# Walking a Nanobody Across a Helical Surface

The target was a YlbF family regulator from an unclassified member of the Spirochaetota, and the sequence used may be a single domain of it. The binder was a nanobody of 113 residues, numbered here sequentially along its chain rather than by an antibody scheme.

Target sequence: MEKYEFIVEKARELARMIENNEITVRYRESVEKMKHDAVAQRLLAELVRIGGELNNISGTDAEMTTGKAELEMLKNEFDNNIIVKDHILAQKEYLDMIKMVQERIKNPEM

Starting design: DVQLVESGGGLVQPGGSLRLSCAASESLSNIPLMAWYRQGPGEQRELVAVIASSGSTRYADSVKGRFTISRDNAKNMVYLLMSNLRPEDTAVYYCNRLLDRPWGQGTQVTVSS

Computed backbone of the complex, before any changes:
């Protein structure tokens, strides 16, 4: 399929430019940082552990309210973790770049 | 307000498999934690699995090793692959931001011989 070879080579060139872009690099680094951040991983484990304990308790309304409050505190701590927040921002910027590239391919006059 | 629509439920025999889907009306990219919950007949809703935007996952002990949560932020989808299903997995399954409200309609999973 020699007719497609030139177009495919341009697509490969674009893909390499995207993969080497600072936005992509920061995004991929943010994924690795989040995967290996001990605080974020501990918070995830605690959220599931406490959620599981609430599933198994037939305790008082006070015990259930305390457990839900603890879960919300841990979720807020996770959401406000600087590694998590940096990842969310990097991911948004990366996906915005991808969307812009796709739109320009669909409408090259933009 | 993100709207979430669950699908993929059905009737399955013990030992069978199902994949549940959760379609979001808006981008999931700014949502750090997504989860699947389930509510069996006469039971309280329970947390089943959690997935972070980075791909890190955690599971309730009752489903560990049998269920796999995944997310595709580009497609705004969250999935729950359920394997080796048991009658006690029978429930309405719900997808949501972790600890968030309101709940969608859910999707019914029934495991029956």
């Amino acid at each position: 399929m020699e007719k497609y070879e030139f177009i495919v080579e341009k697509a490969r060139e674009l893909a390499r430019m995207i993969e080497n872009n600072e936005i992509t690099v920061r995004y991929r680094e943010s994924v690795e940082k989040m995967k290996h951040d001990a605080v974020a991983q501990r918070l995830l484990a605690e959220l599931v552990r406490i959620g599981g304990e609430l599933n198994n308790i037939s305790g008082t309304d006070a015990e259930m309210t305390t457990g839900k409050a603890e879960l919300e505190m841990l979720k807020n701590e996770f959401d406000n973790n600087i590694i998590v927040k940096d990842h969310i921002l990097a991911q948004k910027e990366y996906l915005d770049m991808i969307k812009m590239v796709q739109e320009r391919i669909k409408n090259p006059e933009m | 307000d993100v709207q979430l629509v669950e699908s993929g439920g059905g009737l399955v025999q013990p030992g069978g498999s199902l994949r549940l889907s959760c379609a979001a009306s808006e981008s999931l990219s700014n949502i750090p934690l997504m989860a699947w919950y389930r509510q069996g007949p006469g039971e309280q809703r329970e947390l089943v699995a959690v997935i972070a935007s980075s791909g890190s996952t955690r599971y309730a002990d009752s489903v560990k090793g049998r269920f796999t949560i995944s997310r595709d932020n580009a497609k705004n989808m969250v999935y729950l692959l359920m394997s080796n299903l048991r009658p006690e997995d029978t429930a309405v399954y719900y997808c949501n931001r972790l600890l968030d409200r309101p709940w969608g309609q859910g999707t019914q999973v029934t495991v029956s011989s």

The nanobody sat on a mostly helical surface of the target. In CDR1, P32 rested against the target's F78, D79, V84 and I88, while S29 touched Q91. In CDR2, S53 hydrogen-bonded to H87, S54 lay on M34, S56 hydrogen-bonded to Q41, and R58 combined hydrogen bonds to Q41 with contacts to L44, A45 and V48. In CDR3, L98 met the target's L47, and L99 met L71, E72 and K75. The framework helped too: the binder's own L47 leaned on V48, and N73 reached Q91.

The structures are computed models, and whether each change helped or hurt binding is likewise a computed prediction that no experiment has checked. Each trial below altered the running best, which at first was the starting design.

## Trial 1: S54E/S56I/L98Y

Two replacements fell in CDR2 and one in CDR3. S54 had touched the target's M34, S56 had hydrogen-bonded to Q41, and L98 had sat against L47.

The trio gave a clear predicted gain and became the running best. I56 now covered the target's M34 and K35, and the Y98 side chain hydrogen-bonded to the backbone of L47 while still resting on that residue. E54 made only glancing contacts. A likely reason is that apolar isoleucine suited M34 better than serine did, though the three changes were not separated.

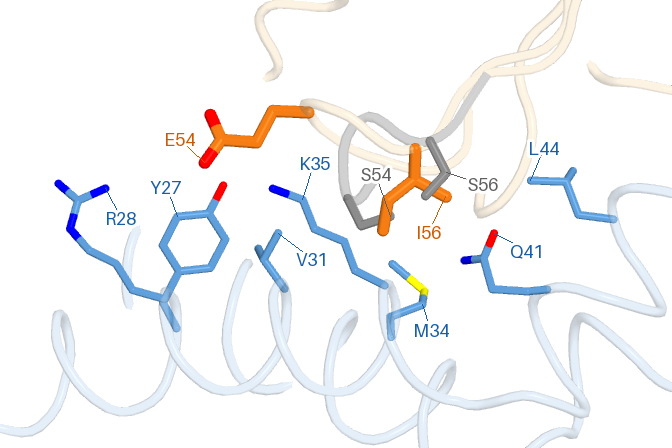
Replacements S56I and S54E near target residues M34, K35 and Q41, with the old side chains in gray, the new ones in orange and the target's residues in blue. Only one of the repeated predictions is pictured each time, with dashes for its possible hydrogen bonds; only those that persist from model to model count as bonds in the text.

## Trial 2: G55Q/D100Y/R101G

G55, in CDR2, had only brushed the target's K35. In CDR3, D100 had no steady partner, and R101 sat near K68, a residue of the same positive charge.

Predicted affinity decreased sharply, so none of the three was kept. Q55 did hydrogen-bond to the target's K35, but Y100 and G101 found no steady contact. Elsewhere, P32 lost F78 and D79, and S53 lost its hydrogen bond to H87. Those losses may have outweighed the new bond, but the contacts do not show which replacement caused them.

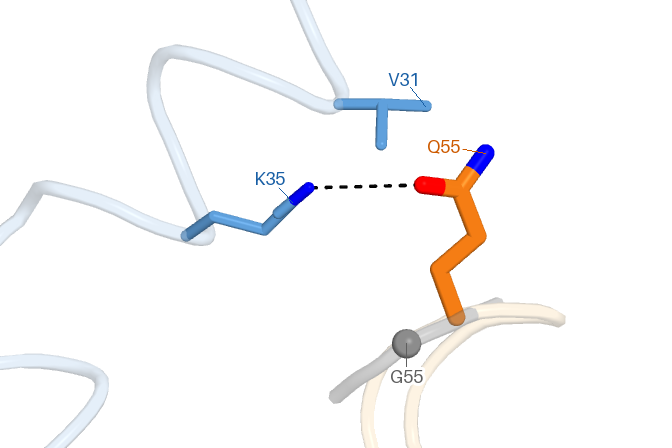
Replacement G55Q beside target residues V31 and K35.

## Trial 3: I31L/A52L/R58E

I31, in CDR1, had no steady contact. A52, in CDR2, had touched the target's F78, and R58 had held Q41 through hydrogen bonds while lying against L44, A45 and V48.

This set outperformed the running best in silico by a clear margin and replaced it. L52 reached the target's M34, H87 and I88, and its backbone hydrogen-bonded to Q91. E58 gave up the bonds to Q41 but kept its three other neighbors. S29 gained contacts with K92 and L95 and a hydrogen bond to D96, while P32 lost F78 and D79. The larger apolar side chain at 52 probably helped by covering more of the target's surface.

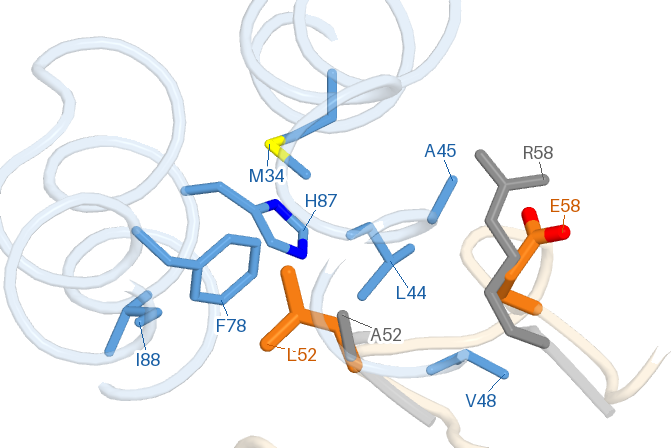
Replacements R58E and A52L among target residues L44, V48, H87 and I88.

## Trial 4: L52T/I56T/Y59H

All three positions were in CDR2. L52 had covered the target's M34, H87 and I88, I56 had touched V31, M34 and H87, and Y59 had grazed V48.

The combination was computed to be strongly unfavorable, and the running best stood. The model could not place this variant reliably, so its new contacts cannot be read. One plausible reason is that threonine, smaller and more polar than leucine or isoleucine, offered less to this largely apolar patch.

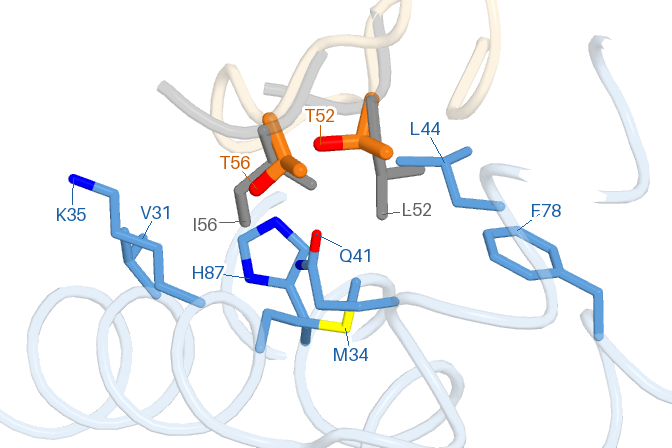
Replacements L52T and I56T, laid onto the earlier design's pose near target residues M34, F78 and H87.

## Trial 5: L28I/S29N/S53K

In CDR1, L28 had lightly touched the target's L95, and S29 had met K92 and L95 and hydrogen-bonded to D96. In CDR2, S53 had rested on H87 and hydrogen-bonded to it.

A large predicted loss followed, and all three replacements were dropped. Again the pose was too uncertain to interpret. Lysine is much longer than serine and positively charged, so it may have fitted poorly beside H87, but the other two changes could have contributed.

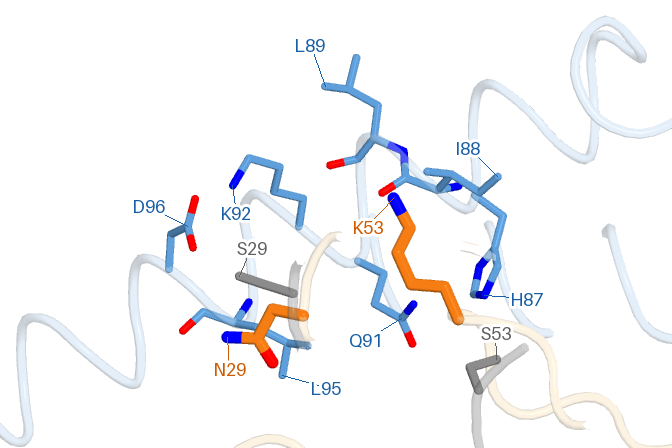
Replacements S29N and S53K, laid onto the earlier design's pose near target residues H87, K92, L95 and D96.

## Trial 6: N30V/Y98A/L99R

N30, in CDR1, had hydrogen-bonded to the target's K92. In CDR3, Y98 had bonded to the backbone of L47 and lain against L47, L71 and K75, while L99 had touched L71.

The variant underperformed the running best in silico by a wide margin and was set aside. V30 and A98 held no steady contact. R99 formed a salt bridge with the target's D79, while Q44 lost N56 and L52 lost I88. It seems that one new charge pair could not make up for the contacts given up, above all those of the tyrosine.

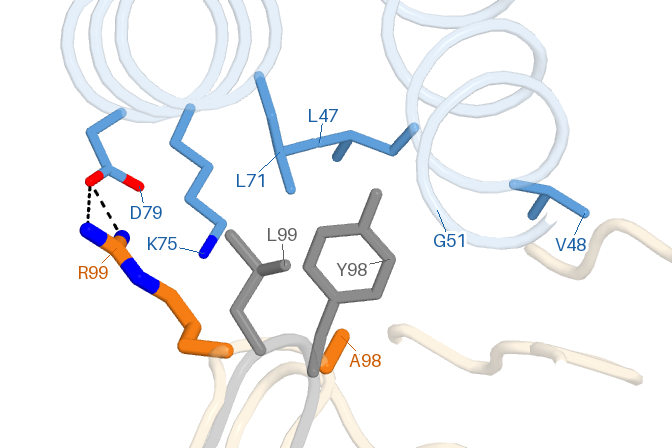
Replacements Y98A and L99R near target residues L47, L71, K75 and D79.

## Trial 7: N30D/P32S/G55Q

In CDR1, N30 had hydrogen-bonded to the target's K92, and P32 had rested on I88. G55, in CDR2, had barely met K35.

Predicted affinity increased clearly, and the trio entered the running best. D30 formed a salt bridge with the target's K92. Q55 lay against V31 and K35 and hydrogen-bonded to K35, while S32 only grazed I88. Some contacts went: S29 with D96, V50 with L44, and I56 with V31. The opposite charges of D30 and K92 offer a reasonable explanation. G55Q had also been part of the losing set in trial 2, so its effect evidently depended on its company.

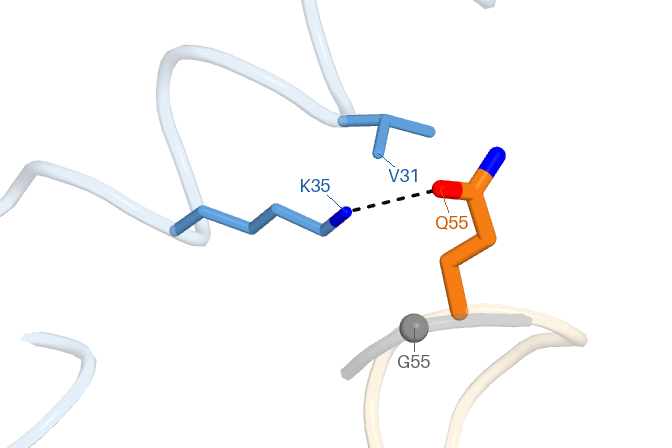
Replacement G55Q beside target residues V31 and K35, in the setting of trial 7.

## Trial 8: S53H/T57L/L99H

S53 had hydrogen-bonded to the target's H87 and rested on it. T57, also in CDR2, had brushed L44, and L99, in CDR3, had touched L71.

The set was computed to be far less favorable, leaving the running best unchanged. No dependable pose emerged. Histidine is more polar than leucine, which may have made it a weaker partner for the target's L71, but the loss cannot be assigned to one position.

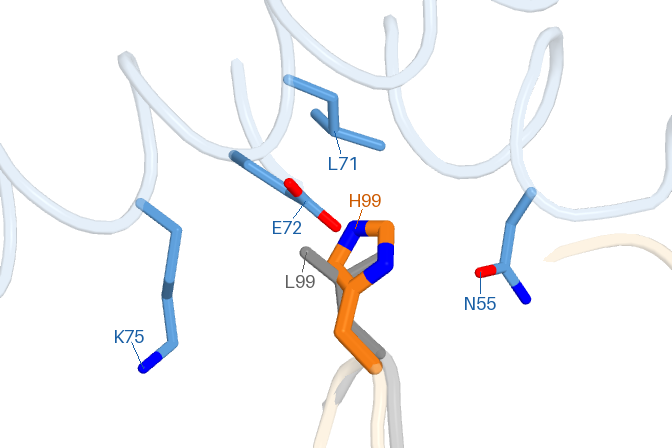
Replacement L99H, laid onto the earlier design's pose near target residues L71, E72 and K75.

## Trial 9: S29L/E58Y/Y98F

S29 had touched the target's K92 and L95, and E58 had lain on L44 and V48. Y98 had hydrogen-bonded to the backbone of L47 and rested on L47 and K75.

A steep predicted loss resulted, and nothing was carried forward. L29 made only light contact, Y58 kept the target's V48 but not L44, and F98 lay on L47 and V48. The D30 salt bridge with K92 and the L52 backbone bond to Q91 also vanished. Phenylalanine lacks tyrosine's hydroxyl, which probably explains the missing bond to L47, though not necessarily the whole loss.

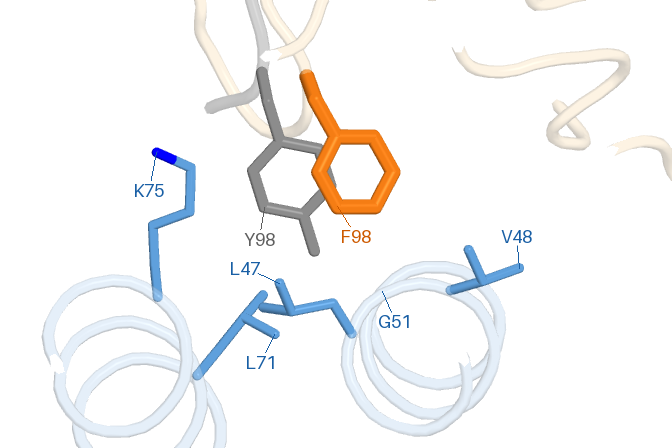
Replacement Y98F near target residues L47, V48 and K75.

## Trial 10: S29L/I56A/Y98F

S29 and Y98 began with the contacts described in trial 9. I56 had covered the target's M34 and H87.

In silico, this variant fell far behind the running best, which remained in place. L29 had no steady partner, A56 kept only the target's M34, and F98 touched L47, L71 and K75. L33 gained F78, V50 gained L44, and the Q55 backbone bonded to Q41. Against that, D30 lost its salt bridge with K92, and L52 lost both H87 and its backbone bond to Q91. Alanine's smaller apolar surface may have been part of the problem.

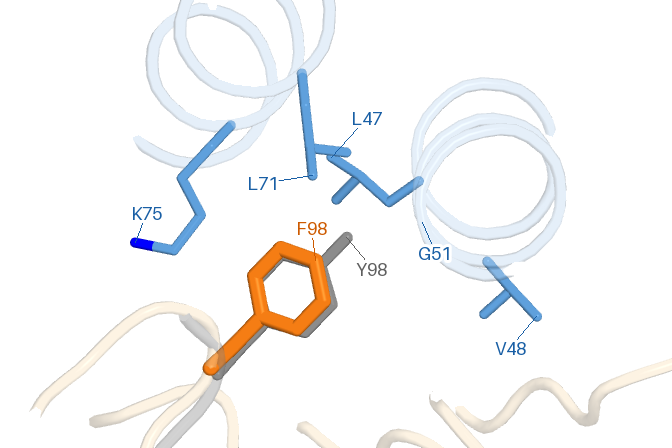
Replacement Y98F near target residues L47, L71 and K75, in the setting of trial 10.

## Trial 11: S53A/I56E/Y59D

This trial stayed within CDR2. S53 had both touched and hydrogen-bonded to the target's H87, I56 had covered M34 and H87, and Y59 had grazed V48.

Predicted affinity decreased greatly, so the running best was retained. A53 still touched the target's H87 but without the hydrogen bond, E56 kept only M34, and D59 still grazed V48. L52 lost I88 and its backbone bond to Q91. A charged glutamate was probably a poor match for apolar M34.

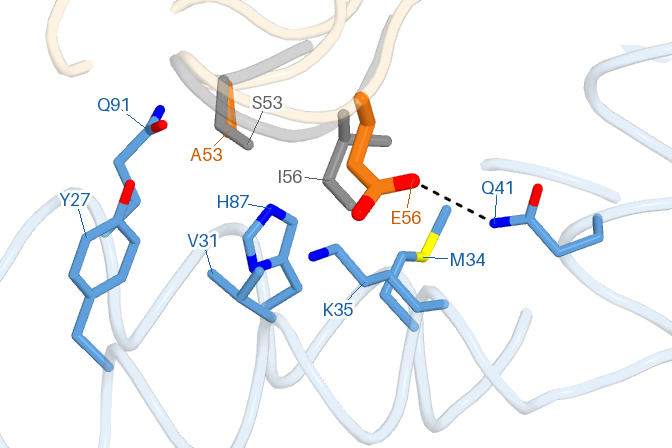
Replacements I56E and S53A near target residues M34, K35 and H87.

## Trial 12: S29N/S53A/Y98W

S29 had touched the target's K92 and L95, S53 had bonded to H87, and Y98 had bonded to the backbone of L47 while resting on L47 and K75.

The outcome was another large predicted loss, and the three were discarded. The model gave no reliable placement, so the contacts do not explain the result. Alanine's side chain cannot form the hydrogen bond that serine made, which may account for some of it.

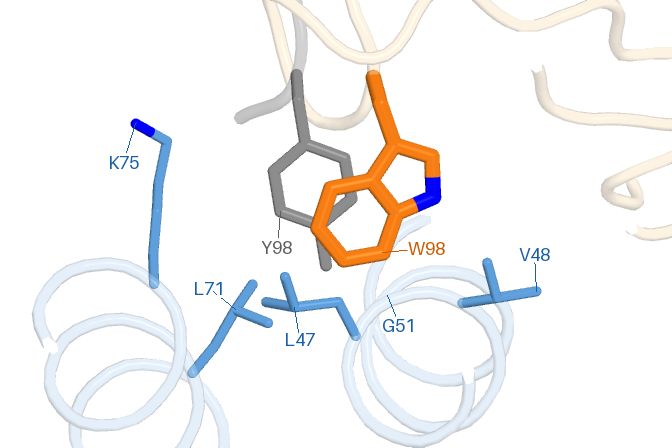
Replacement Y98W near target residues L47, L71 and K75.

## Trial 13: S32L/Y98G/L99D

S32, in CDR1, had only grazed the target's I88. In CDR3, Y98 had held L47 and K75, and L99 had touched L71.

The variant was computed to be markedly unfavorable and was not adopted. L32 settled on the target's I88, but G98 barely met K75, and D99 had no steady contact. Q44, R45 and E46 all gained contact with N55, while I56 lost H87. Glycine has no side chain to replace tyrosine's contacts, a likely contributor to the loss.

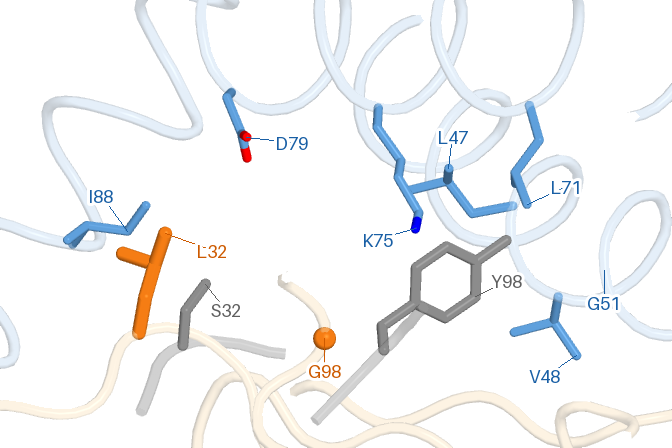
Replacements Y98G and S32L near target residues L47, K75 and I88.

## Trial 14: D30Q/I56W/Y98F

D30 had formed a salt bridge with the target's K92, I56 had covered M34 and H87, and Y98 had held L47 and K75.

In silico, the set underperformed badly, and the running best persisted. Its pose could not be trusted. Uncharged glutamine cannot form a salt bridge with the target's K92, one plausible cost among three simultaneous changes.

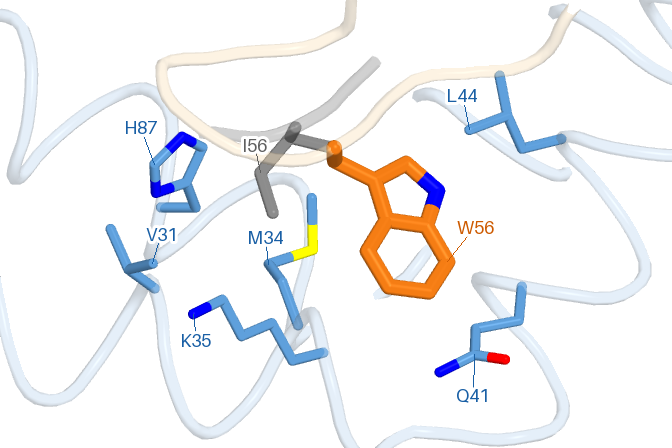
Replacement I56W, near target residues M34, K35 and H87.

## Trial 15: S29L/Q55E/E58Y

S29 had touched the target's K92 and L95. Q55 had lain against V31 and K35 and hydrogen-bonded to K35, and E58 had rested on L44 and V48.

Predicted affinity dropped heavily, and the replacements were rejected. E55 formed a salt bridge with the target's K35 and kept V31. L29 made only light contacts, and Y58 kept V48 but lost L44. L33 gained F78, but D30 lost its salt bridge with K92, and L52 lost its backbone bond to Q91. The new charge pair apparently did not offset these losses.

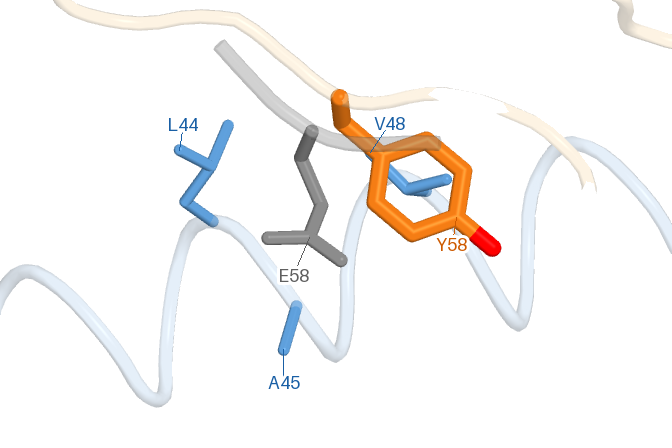
Replacement E58Y near target residues L44, A45 and V48.

## Trial 16: L52I/Y98I/L99N

L52 had covered the target's F78, H87 and I88, with a backbone bond to Q91. Y98 had held L47 and K75, and L99 had touched L71.

The result was a substantial predicted loss, with no change to the running best. I52 kept every contact of L52, and N99 still touched the target's L71. I98 lay on L71 and K75 but lost L47, and V50 gained L44. Isoleucine's side chain cannot form a hydrogen bond as tyrosine's did, a likely part of the cause.

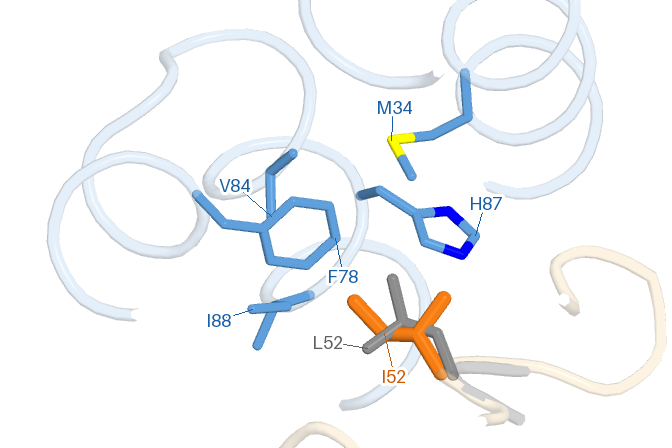
Replacement L52I near target residues F78, H87 and I88.

## Trial 17: S53N/I56N/E58S

S53 had bonded to the target's H87, I56 had covered M34 and H87, and E58 had lain on L44 and V48.

This trio was computed to be much worse, and the running best was kept. N53 held the target's H87 and added V31. N56 touched M34 and hydrogen-bonded to Q41 and the backbone of K35, and S58 kept both its neighbors. However, L52 lost I88 and its backbone bond to Q91, and Q55 lost its bond to K35. Polar asparagine may have suited the apolar surroundings of 56 poorly, despite its new bonds.

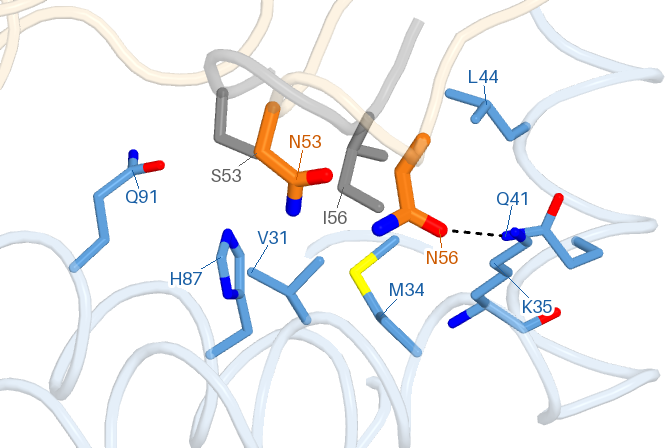
Replacements I56N and S53N near target residues V31, M34, Q41 and H87.

## The final design

The overall best was the design reached in trial 7, carrying N30D/I31L/P32S/A52L/S54E/G55Q/S56I/R58E/L98Y. Its predicted affinity was far better than that of the starting design.

Final design: DVQLVESGGGLVQPGGSLRLSCAASESLSDLSLMAWYRQGPGEQRELVAVILSEQITEYADSVKGRFTISRDNAKNMVYLLMSNLRPEDTAVYYCNRYLDRPWGQGTQVTVSS

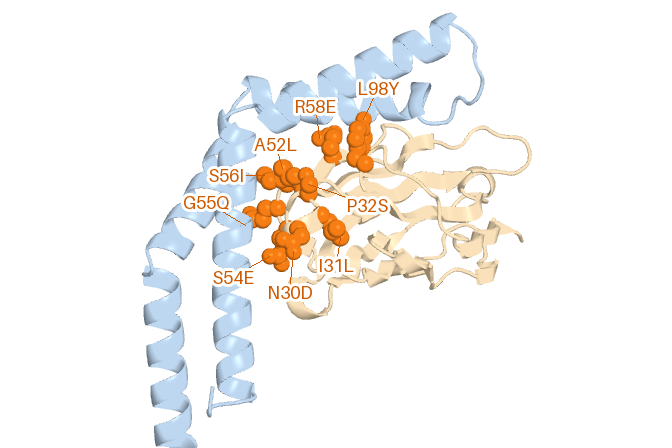
The whole final complex, with the target in pale blue, the binder in pale orange and the side chains that differ from the start as orange spheres.

## What this target wants from a binder

The predictions favored an apolar center in CDR2. Leucine at 52 and isoleucine at 56 served the surface formed by the target's M34, F78, H87 and I88. Threonine at either position, or alanine, glutamate, asparagine or tryptophan at 56, appeared only in losing sets. Isoleucine at 52 did too, although it kept leucine's contacts, so its own effect is unclear.

In CDR3, tyrosine at 98 was the favored anchor, pairing a hydrogen bond to the target's L47 backbone with broad contact. Every later substitute there belonged to a losing set. Leucine at 99 was best left facing L71, since its polar or charged substitutes fared no better.

At the edges, the favored design used aspartate at 30 to meet the target's K92 and glutamine at 55 to meet K35. Small serines at 29 and 53 were also worth keeping, as larger replacements at both, and alanine at 53, came only with losses. Glutamate at 58 was favored over tyrosine or serine, though its contacts do not say why.

Above all, the predictions advise against trading apolar cover or the tyrosine anchor for one new polar contact. Because every trial changed three residues at once, these are lessons about combinations, and the share owed to any single position remains uncertain.